User: Which surface of the target, a limonene-1,2-epoxide hydrolase domain-containing protein from Pseudomonadota, does this antibody Fv cover?

Target: MTRAPFDIIREFLDAWSTGPEPLEKAIRDLFRADTEWINMGLSKTVGPDQALAMGAKFEAAMGYAKITVETLHIAANGNVVLTERMDRLIAADGREIGAFALAGIFELDHDGKLIRWRDYTDPSAVAAIRGH

Starting binder: VH: QVQLVQSGAEVKKPGASVKVSCKASGYTFKTYAMEWVRQAPRQGLEWMGEIGVSRVPLRLNQKFKDRVTMTRDTSTSTVYMELSSLRSEDTAVYYCARDTGFSGFFYWGQGTLVTVSS VL: DIVMTQTPLSLSVTPGQPASISCRSSQSLEELFGFKLLYWYLHKPGQPPQLLIYEVSNRASGVPDRFSGSGSGTDFTLKISRVEAEDVGVYYCMQYLADPLTFGGGTKVEIK

Co-folded model of the target and the binder:
């Protein structure tokens, strides 16, 4: 039985808060080799390898130990899942380095794999966190 | 403080393999990726690839994908680059370098000359 | 691959004179989360490469202020306000936007 797109994406987002190895597995399980992950106006990756590499570079640049994802609202229309989230960068000592308010769109194929993920945020929030 | 110390020069025959080591000190080894860059005689710099942190797969220049392997040993803070099926055009100085999250390659090893000749 | 084209291929400079090196990318180097993905290195004889400039215009630690970088899009410039004997070597630009990471072909700087 195929899981509902809503549940697929909610579980994926929850995995982000559990740590780097569960997150890696979640990305590899959901992403196809050609999955596009787009942070609008900020970045784009294709496939799970690029996504993981980008994450590691951003982590090193910003000095966080994990990202937590708070899903504020989530809704599905067929294989498209829409979210409003607060994603937070958390230092090793638990201090919040910064936060992004995001709207995100997830497009799934009929097998529940991710075709495309587009996140929309205020670009100035990235500049503020970098300057911290 | 940060130091990258590479293994010594090597002379190899065509068809052989070479494994170059890069021992890191002065920082938290597992936190940062390591880059490999080479320079053949009278040539420019050429990026070979990167071995990332444990959760990240190798990023390899496709020119070398089938012939290069990179590994790490966290217990000795050492990264290895192995290039197989050596050809004369692989004669070069091979460098390891550390990147710090888009800051560029600030720390470099001293270089390892690999000479491939019959 | 993003091709990085440097001009000139070589410079012969009287000590104390300025030098300017151009680097042009085959496609625009878009910012990535505000990171400007263009870098300059100096490769002096007998030494490993040395990072001079990161993110287009920021001098690396220990780099004299006679070195400056600028540019955007596809066009980038490294300037040396007064060339000194210790500046001899080959200068490379590098892009970090797309794999494979690629260097320019190099610009050799010599003292005449």
């Amino acid at each position: 039985m195929t899981r509902a797109p809503f549940d697929i994406i909610r579980e994926f987002l929850d995995a982000w808060s559990t740590g780097p190895e569960p997150l890696e597995k979640a990305i590899r399980d959901l992403f196809r080799a050609d999955t596009e992950w787009i942070n609008m106006g900020l970045s784009k990756t294709v496939g799970p390898d690029q996504a993981l590499a980008m994450g590691a570079k951003f982590e090193a640049a910003m000095g966080y130990a994990k990202i937590t994802v708070e899903t504020l609202h989530i809704a599905a229309n067929g294989n498209v899942v829409l979210t409003e989230r607060m994603d937070r960068l958390i230092a090793a000592d638990g201090r919040e380095i910064g936060a992004f308010a995001l709207a995100g769109i997830f497009e799934l194929d009929h097998d529940g794999k991710l075709i495309r993920w587009r996140d929309y945020t205020d670009p100035s929030a990235v500049a503020a966190i970098r300057g911290h | 403080q940060v130091q990258l110390v590479q293994s010594g020069a090597e002379v190899k025959k065509p068809g052989a393999s070479v494994k170059v080591s890069c021992k890191a000190s002065g920082y938290t080894f597992k936190t940062y990726a390591m880059e490999w860059v080479r320079q053949a005689p009278r040539q420019g710099l050429e990026w070979m690839g990167e071995i990332g942190v444990s959760r990240v797969p190798l990023r390899l220049n496709q020119k070398f994908k089938d012939r290069v392997t990179m590994t790490r040993d966290t217990s000795t803070s050492t990264v290895y680059m192995e290039l197989s099926s050596l050809r004369s055009e692989d004669t070069a100085v091979y460098y390891c370098a550390r990147d710090t999250g888009f800051s560029g390659f600030f720390y470099w090893g001293q270089g390892t000359l690999v000479t491939v000749s019959s | 691959d993003i091709v990085m084209t440097q001009t000139p291929l070589s410079l012969s400079v009287t000590p104390g004179q300025p030098a300017s090196i151009s680097c042009r990318s085959s496609q625009s180097l878009e910012e990535l989360f505000g990171f400007k993905l263009l870098y300059w290195y100096l490769h002096k004889p007998g030494q490993p490469p040395q990072l001079l400039i990161y993110e287009v215009s920021n001098r690396a630690s220990g780099v004299p202020d006679r070195f400056s970088g600028s540019g955007s899009g596809t066009d980038f410039t490294l300037k040396i306000s007064r060339v000194e004997a210790e500046d001899v070597g080959v200068y490379y630009c590098m892009q970090y936007l797309a794999d494979p990471l690629t260097f320019g072909g190099g610009t050799k700087v010599e003292i005449k």

Model: It covers a mostly helical surface, centred on the stretch from Asp49 to Met62 and extending to Val126, Arg130 and the strand residues Leu42 and Ser43. All structures and binding outcomes here come from computation rather than experiment. Binder residues carry a VH or VL label, unlabelled residues are the target's, and numbering runs sequentially along each chain.

User: VL Pro100, in CDR-L3, has no steady contact with the target. What would you expect P100S to do to binding, if anything?

Model: Probably nothing. Serine makes no lasting contact either, which likely explains the tolerance, although VH Tyr32 now meets Ala60 and VH Phe102 meets Ala61. The starting design remains the template, the best so far and the base for the next substitution.

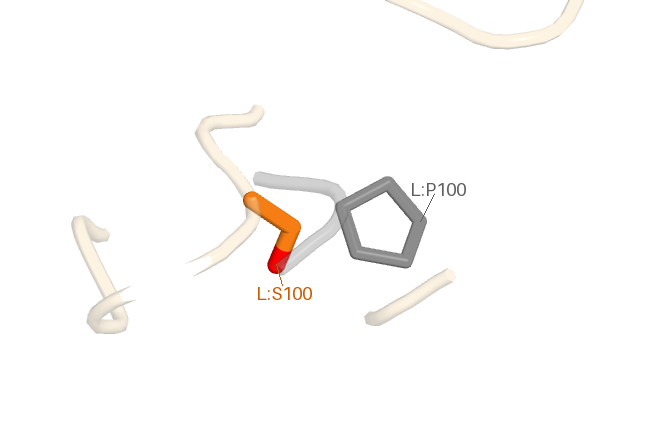
VL P100S, old side chain gray and new orange, with no target residue (blue in these close-ups) near enough to draw. Here and below, any dashes link polar atoms that lie close in one sampled model; a bond that most other predictions lack is treated as absent in the text.

User: VH Ser103, in CDR-H3, also lacks a steady contact. True or false: S103L would impair recognition?

Model: False; recognition is predicted to improve. Leucine rests against Ala61, probably covering a nonpolar spot that serine leaves open. VH Tyr32 also gains Ala60, and VH Phe102 gains Met54. This design becomes the template.

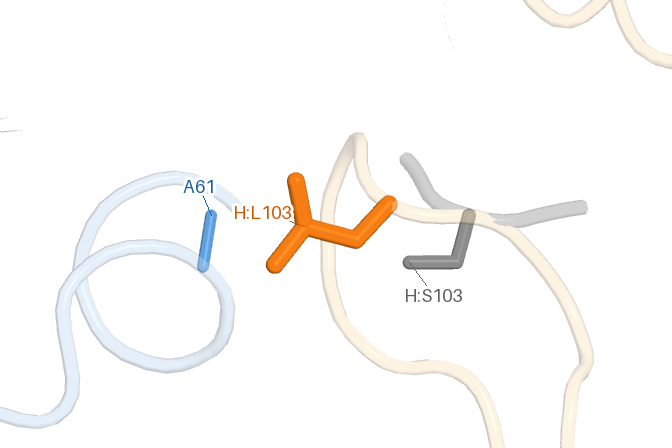
VH S103L beside Ala61.

User: VH Pro57, in CDR-H2, lies against Asp49. How would binding shift with P57L?

Model: It would likely weaken sharply, so proline stays. Leucine touches Ala56 instead, while VH Val56 loses Ala53 and VH Leu103 loses Ala61. Proline's rigid ring may hold the loop in a shape that supports those contacts.

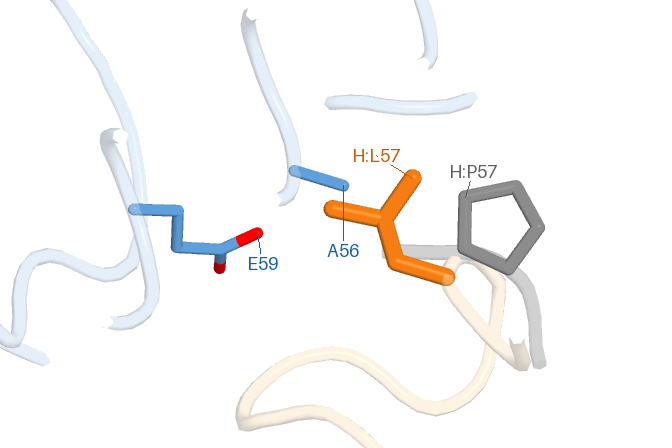
VH P57L with Ala56 and Glu59, the old binder laid onto the new pose.

User: VH Arg55, in CDR-H2, touches Glu24 and forms a salt bridge with Glu59. Any binding benefit from R55H?

Model: No predicted benefit and no harm, so the template keeps arginine. Histidine retains Glu24 but not the salt bridge, and VH Phe102 loses Met54. The bridge seems to contribute little, perhaps because water competes for both charges.

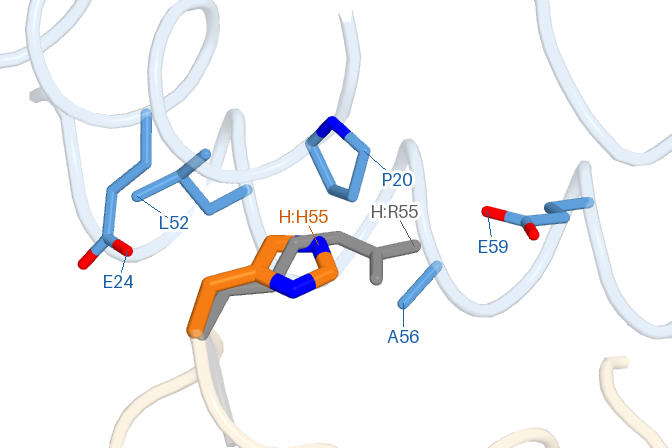
VH R55H with Glu24, Leu52 and Glu59.

User: VH Phe102, in CDR-H3, presses against Met54 and Lys57. How would F102L change engagement with the target?

Model: It greatly weakens predicted engagement. Leucine keeps Lys57 and touches Ala61 but misses Met54, and the VH Arg55 bridge to Glu59 disappears. Both losses also accompany the harmless VH R55H, so they hardly explain the drop. The broad ring may simply fill this space better, and it stays.

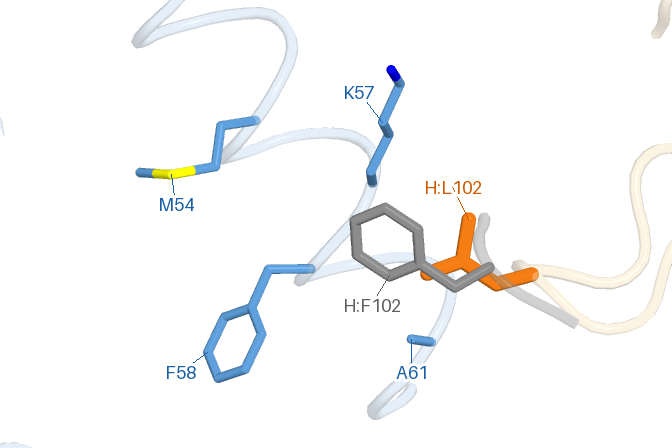
VH F102L among Met54, Lys57, Phe58 and Ala61.

User: VL Phe33, in CDR-L1, touches Asn39, Leu42, Ser43, Met54 and Phe58, with a backbone-to-backbone hydrogen bond to Leu42. What would you expect F33L to do to binding?

Model: Probably strengthen it. Leucine gives up Asn39 but keeps the hydrogen bond and the other contacts, and VH Glu35 gains a salt bridge to Lys57. A compact, branched side chain may fit more comfortably between strand and helix. This design is the new template.

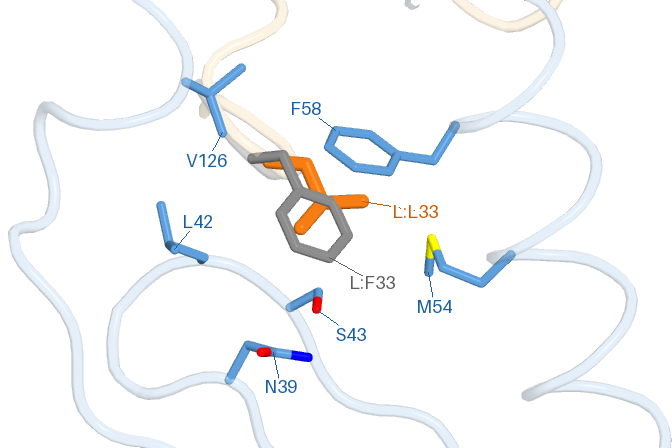
VL F33L with Asn39, Leu42, Ser43, Met54 and Phe58.

User: Its neighbour VL Leu32 touches Ser43 and Met54. L32I would impair recognition: true?

Model: Not true; modelled recognition improves, and the substitution carries forward. Isoleucine touches only Met54, and the VH Glu35 bridge vanishes, so the contacts do not explain the gain. Branching nearer the backbone might steady the loop.

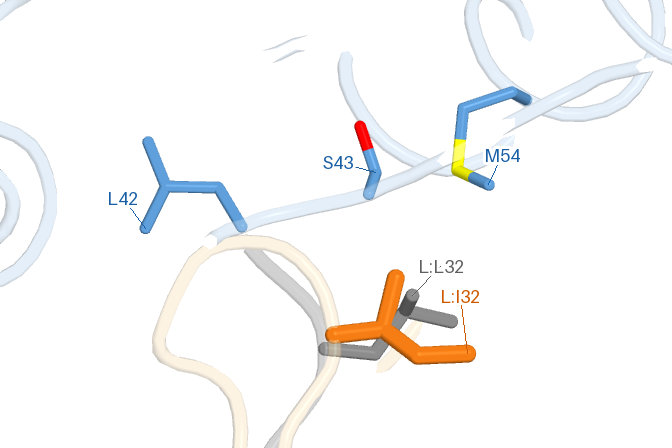
VL L32I with Leu42, Ser43 and Met54.

User: VH Leu103 sits against Ala61. How would binding shift if the binder took on L103A?

Model: It would likely weaken a great deal. Alanine, like the original serine, makes no steady contact. Being nonpolar is apparently not enough without the length to reach Ala61, and the template keeps leucine.

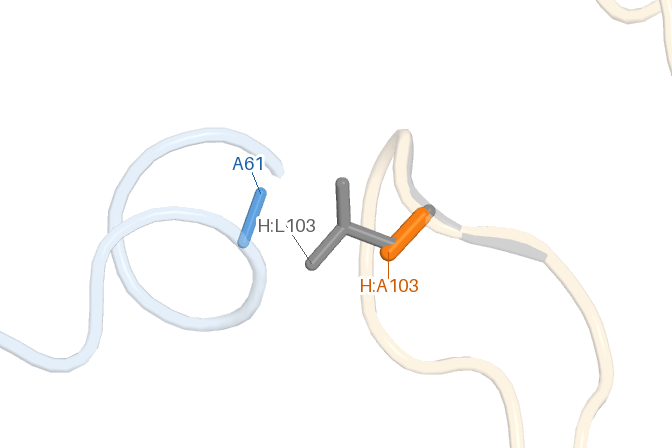
VH L103A beside Ala61.

User: In this template, VH Arg55 has a backbone hydrogen bond to Arg28 as well as its Glu24 contact and Glu59 bridge. Any benefit from R55F?

Model: Neither benefit nor harm is predicted, and the template stands. Phenylalanine keeps Glu24 and the hydrogen bond, and trades the salt bridge for contact with Leu52. The nonpolar packing may offset whatever the charge supplies.

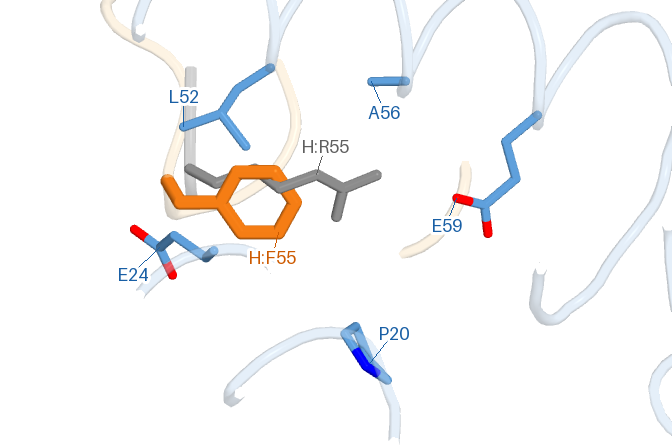
VH R55F with Glu24, Leu52 and Glu59.

User: Given those same contacts with Glu24, Arg28 and Glu59, how would VH R55Y change engagement?

Model: It leaves computed engagement about the same, so arginine remains. Tyrosine likewise lies against Glu24 and Leu52 and keeps the backbone bond to Arg28. With histidine, phenylalanine and tyrosine all tolerated, a positive charge looks optional here.

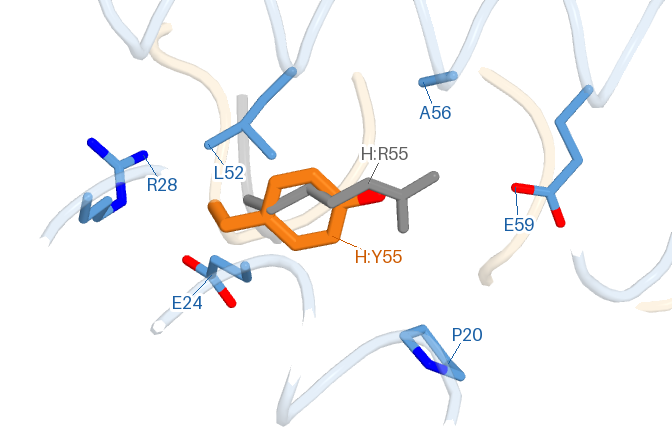
VH R55Y with Glu24, Arg28, Leu52 and Glu59.

User: VH Gly101, in CDR-H3, only grazes Lys57, Ala60 and Ala61. What would you expect G101W to do to binding?

Model: Probably weaken it severely. Tryptophan reaches Met54, Lys57 and Phe58, but VH Phe102 exchanges Met54 and Lys57 for Ala61, and VL Leu33 loses Phe58. The bulky ring seems to displace neighbours from surface they already cover. Glycine stays.

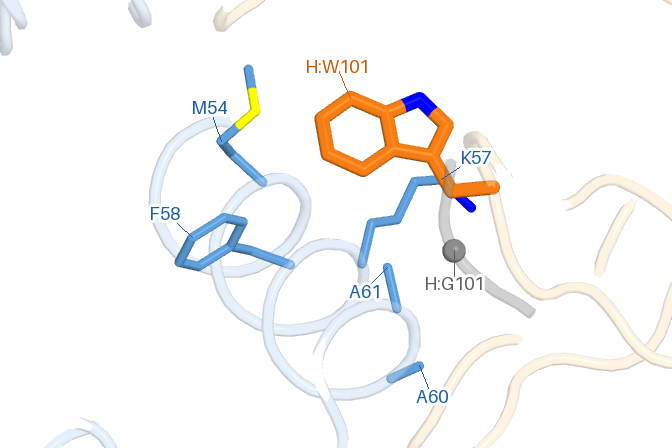
VH G101W among Met54, Lys57, Phe58, Ala60 and Ala61.

User: VH Tyr32, in CDR-H1, leans on Ala60. Is it true that Y32L would impair recognition?

Model: True, recognition is expected to suffer, so the template is unchanged. Leucine finds no steady contact, and VL Phe35 loses Met62. Reaching Ala60 probably takes the longer aromatic side chain.

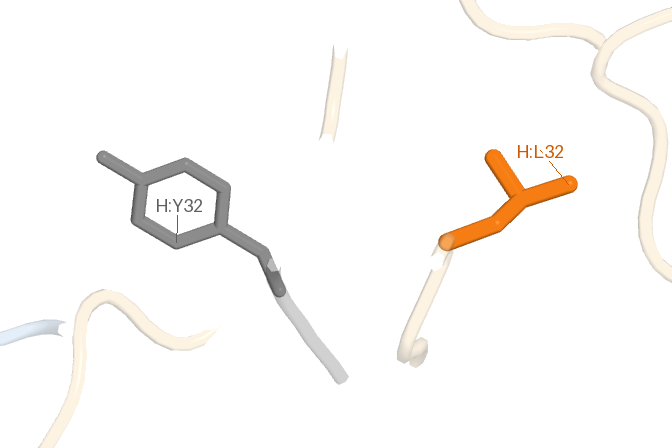
VH Y32L, the old binder laid onto the new pose, with no target residue near enough to draw.

User: VL Phe35, in CDR-L1, nestles among Phe58, Ala61, Met62, Val126 and Arg130. How would binding shift with F35E?

Model: It would likely weaken drastically. The design has no reliably predicted placement on the target, so no new contacts can be described. Burying a negative charge in this largely hydrophobic patch is presumably costly, even with Arg130 nearby. Phenylalanine stays.

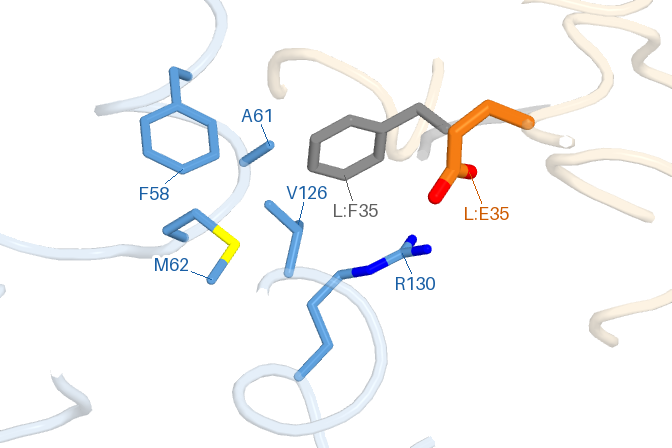
VL F35E laid onto the template's pose, with Phe58, Ala61, Met62, Val126 and Arg130.

User: VL Leu33 touches Ser43, Met54 and Phe58, and its backbone bonds to that of Leu42. Any binding benefit from L33M?

Model: None; it is a predicted liability, and leucine stays. Methionine keeps the hydrogen bond and adds packing with Asn39 and Leu42 but loses Met54, while VL Phe35 loses Met62. Both phenylalanine and methionine reach Asn39 and fare worse than leucine, suggesting that compact fit matters more here than reach.

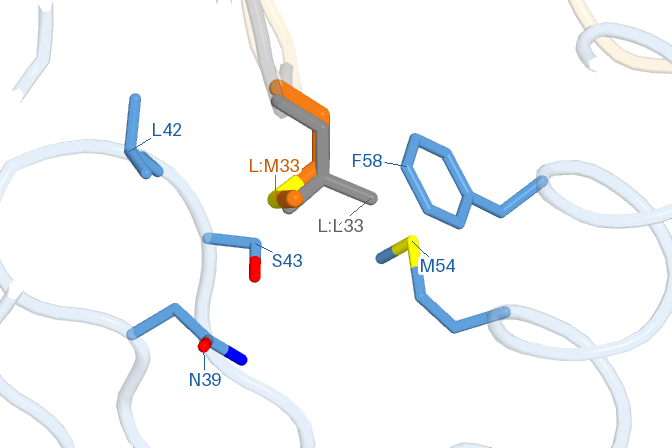
VL L33M with Asn39, Leu42, Ser43, Met54 and Phe58.

User: VH Gly101 still just brushes Lys57, Ala60 and Ala61. How would G101Q change engagement?

Model: It weakens predicted engagement greatly and is not kept. No trustworthy bound arrangement emerges. Since polar glutamine and aromatic tryptophan both fare badly, this position may lack room for a large side chain, or need a backbone shape that favors glycine.

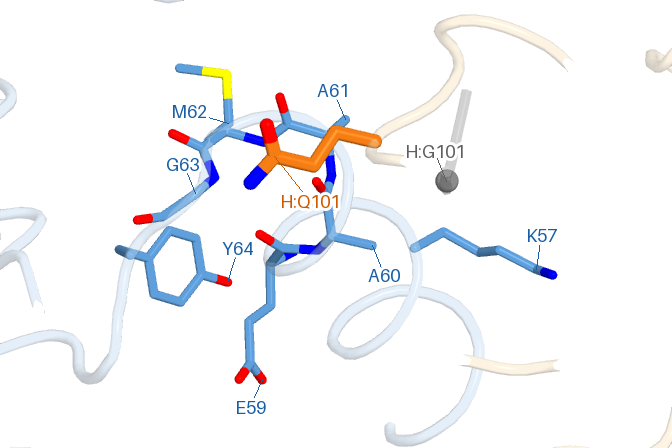
VH G101Q laid onto the template's pose, with Lys57, Ala60, Ala61 and Tyr64.

User: Which design comes out best, and what does this target want from a binder?

Model: The best combines VH S103L with VL L32I/F33L. It is predicted to bind far better than the starting design, with a confidently modelled interface.

Its sequence: VH: QVQLVQSGAEVKKPGASVKVSCKASGYTFKTYAMEWVRQAPRQGLEWMGEIGVSRVPLRLNQKFKDRVTMTRDTSTSTVYMELSSLRSEDTAVYYCARDTGFLGFFYWGQGTLVTVSS VL: DIVMTQTPLSLSVTPGQPASISCRSSQSLEEILGFKLLYWYLHKPGQPPQLLIYEVSNRASGVPDRFSGSGSGTDFTLKISRVEAEDVGVYYCMQYLADPLTFGGGTKVEIK

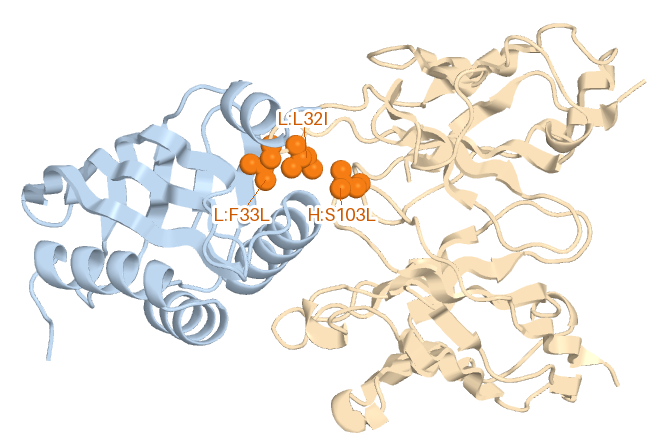
The whole final complex, target pale blue and binder pale orange, with the VH S103L and VL L32I/F33L side chains as orange spheres.

The predictions favor well-fitted hydrophobic cover over Met54, Phe58, Ala61 and Met62. That means aromatic rings at VH Phe102 and VL Phe35, the reach of VH Leu103, and compact, branched side chains at VL Ile32 and VL Leu33. They also favor keeping VH Tyr32 against Ala60, along with VH Pro57 and VH Gly101, probably for loop shape and clearance.

Around this patch, the model pairs Lys57 with VH Glu50, VH Asp99 and VL Tyr96, and Arg130 with VL Glu55 and the VL Gly34 backbone, though no substitution tests those residues. VH Arg55 tolerates aromatic replacements, and VL Pro100 tolerates serine.

The predictions argue against adding bulk at VH Gly101, putting a negative charge at VL Phe35, shortening VH Leu103, lengthening VL Leu33, or using leucine in place of VH Tyr32, VH Pro57 or VH Phe102.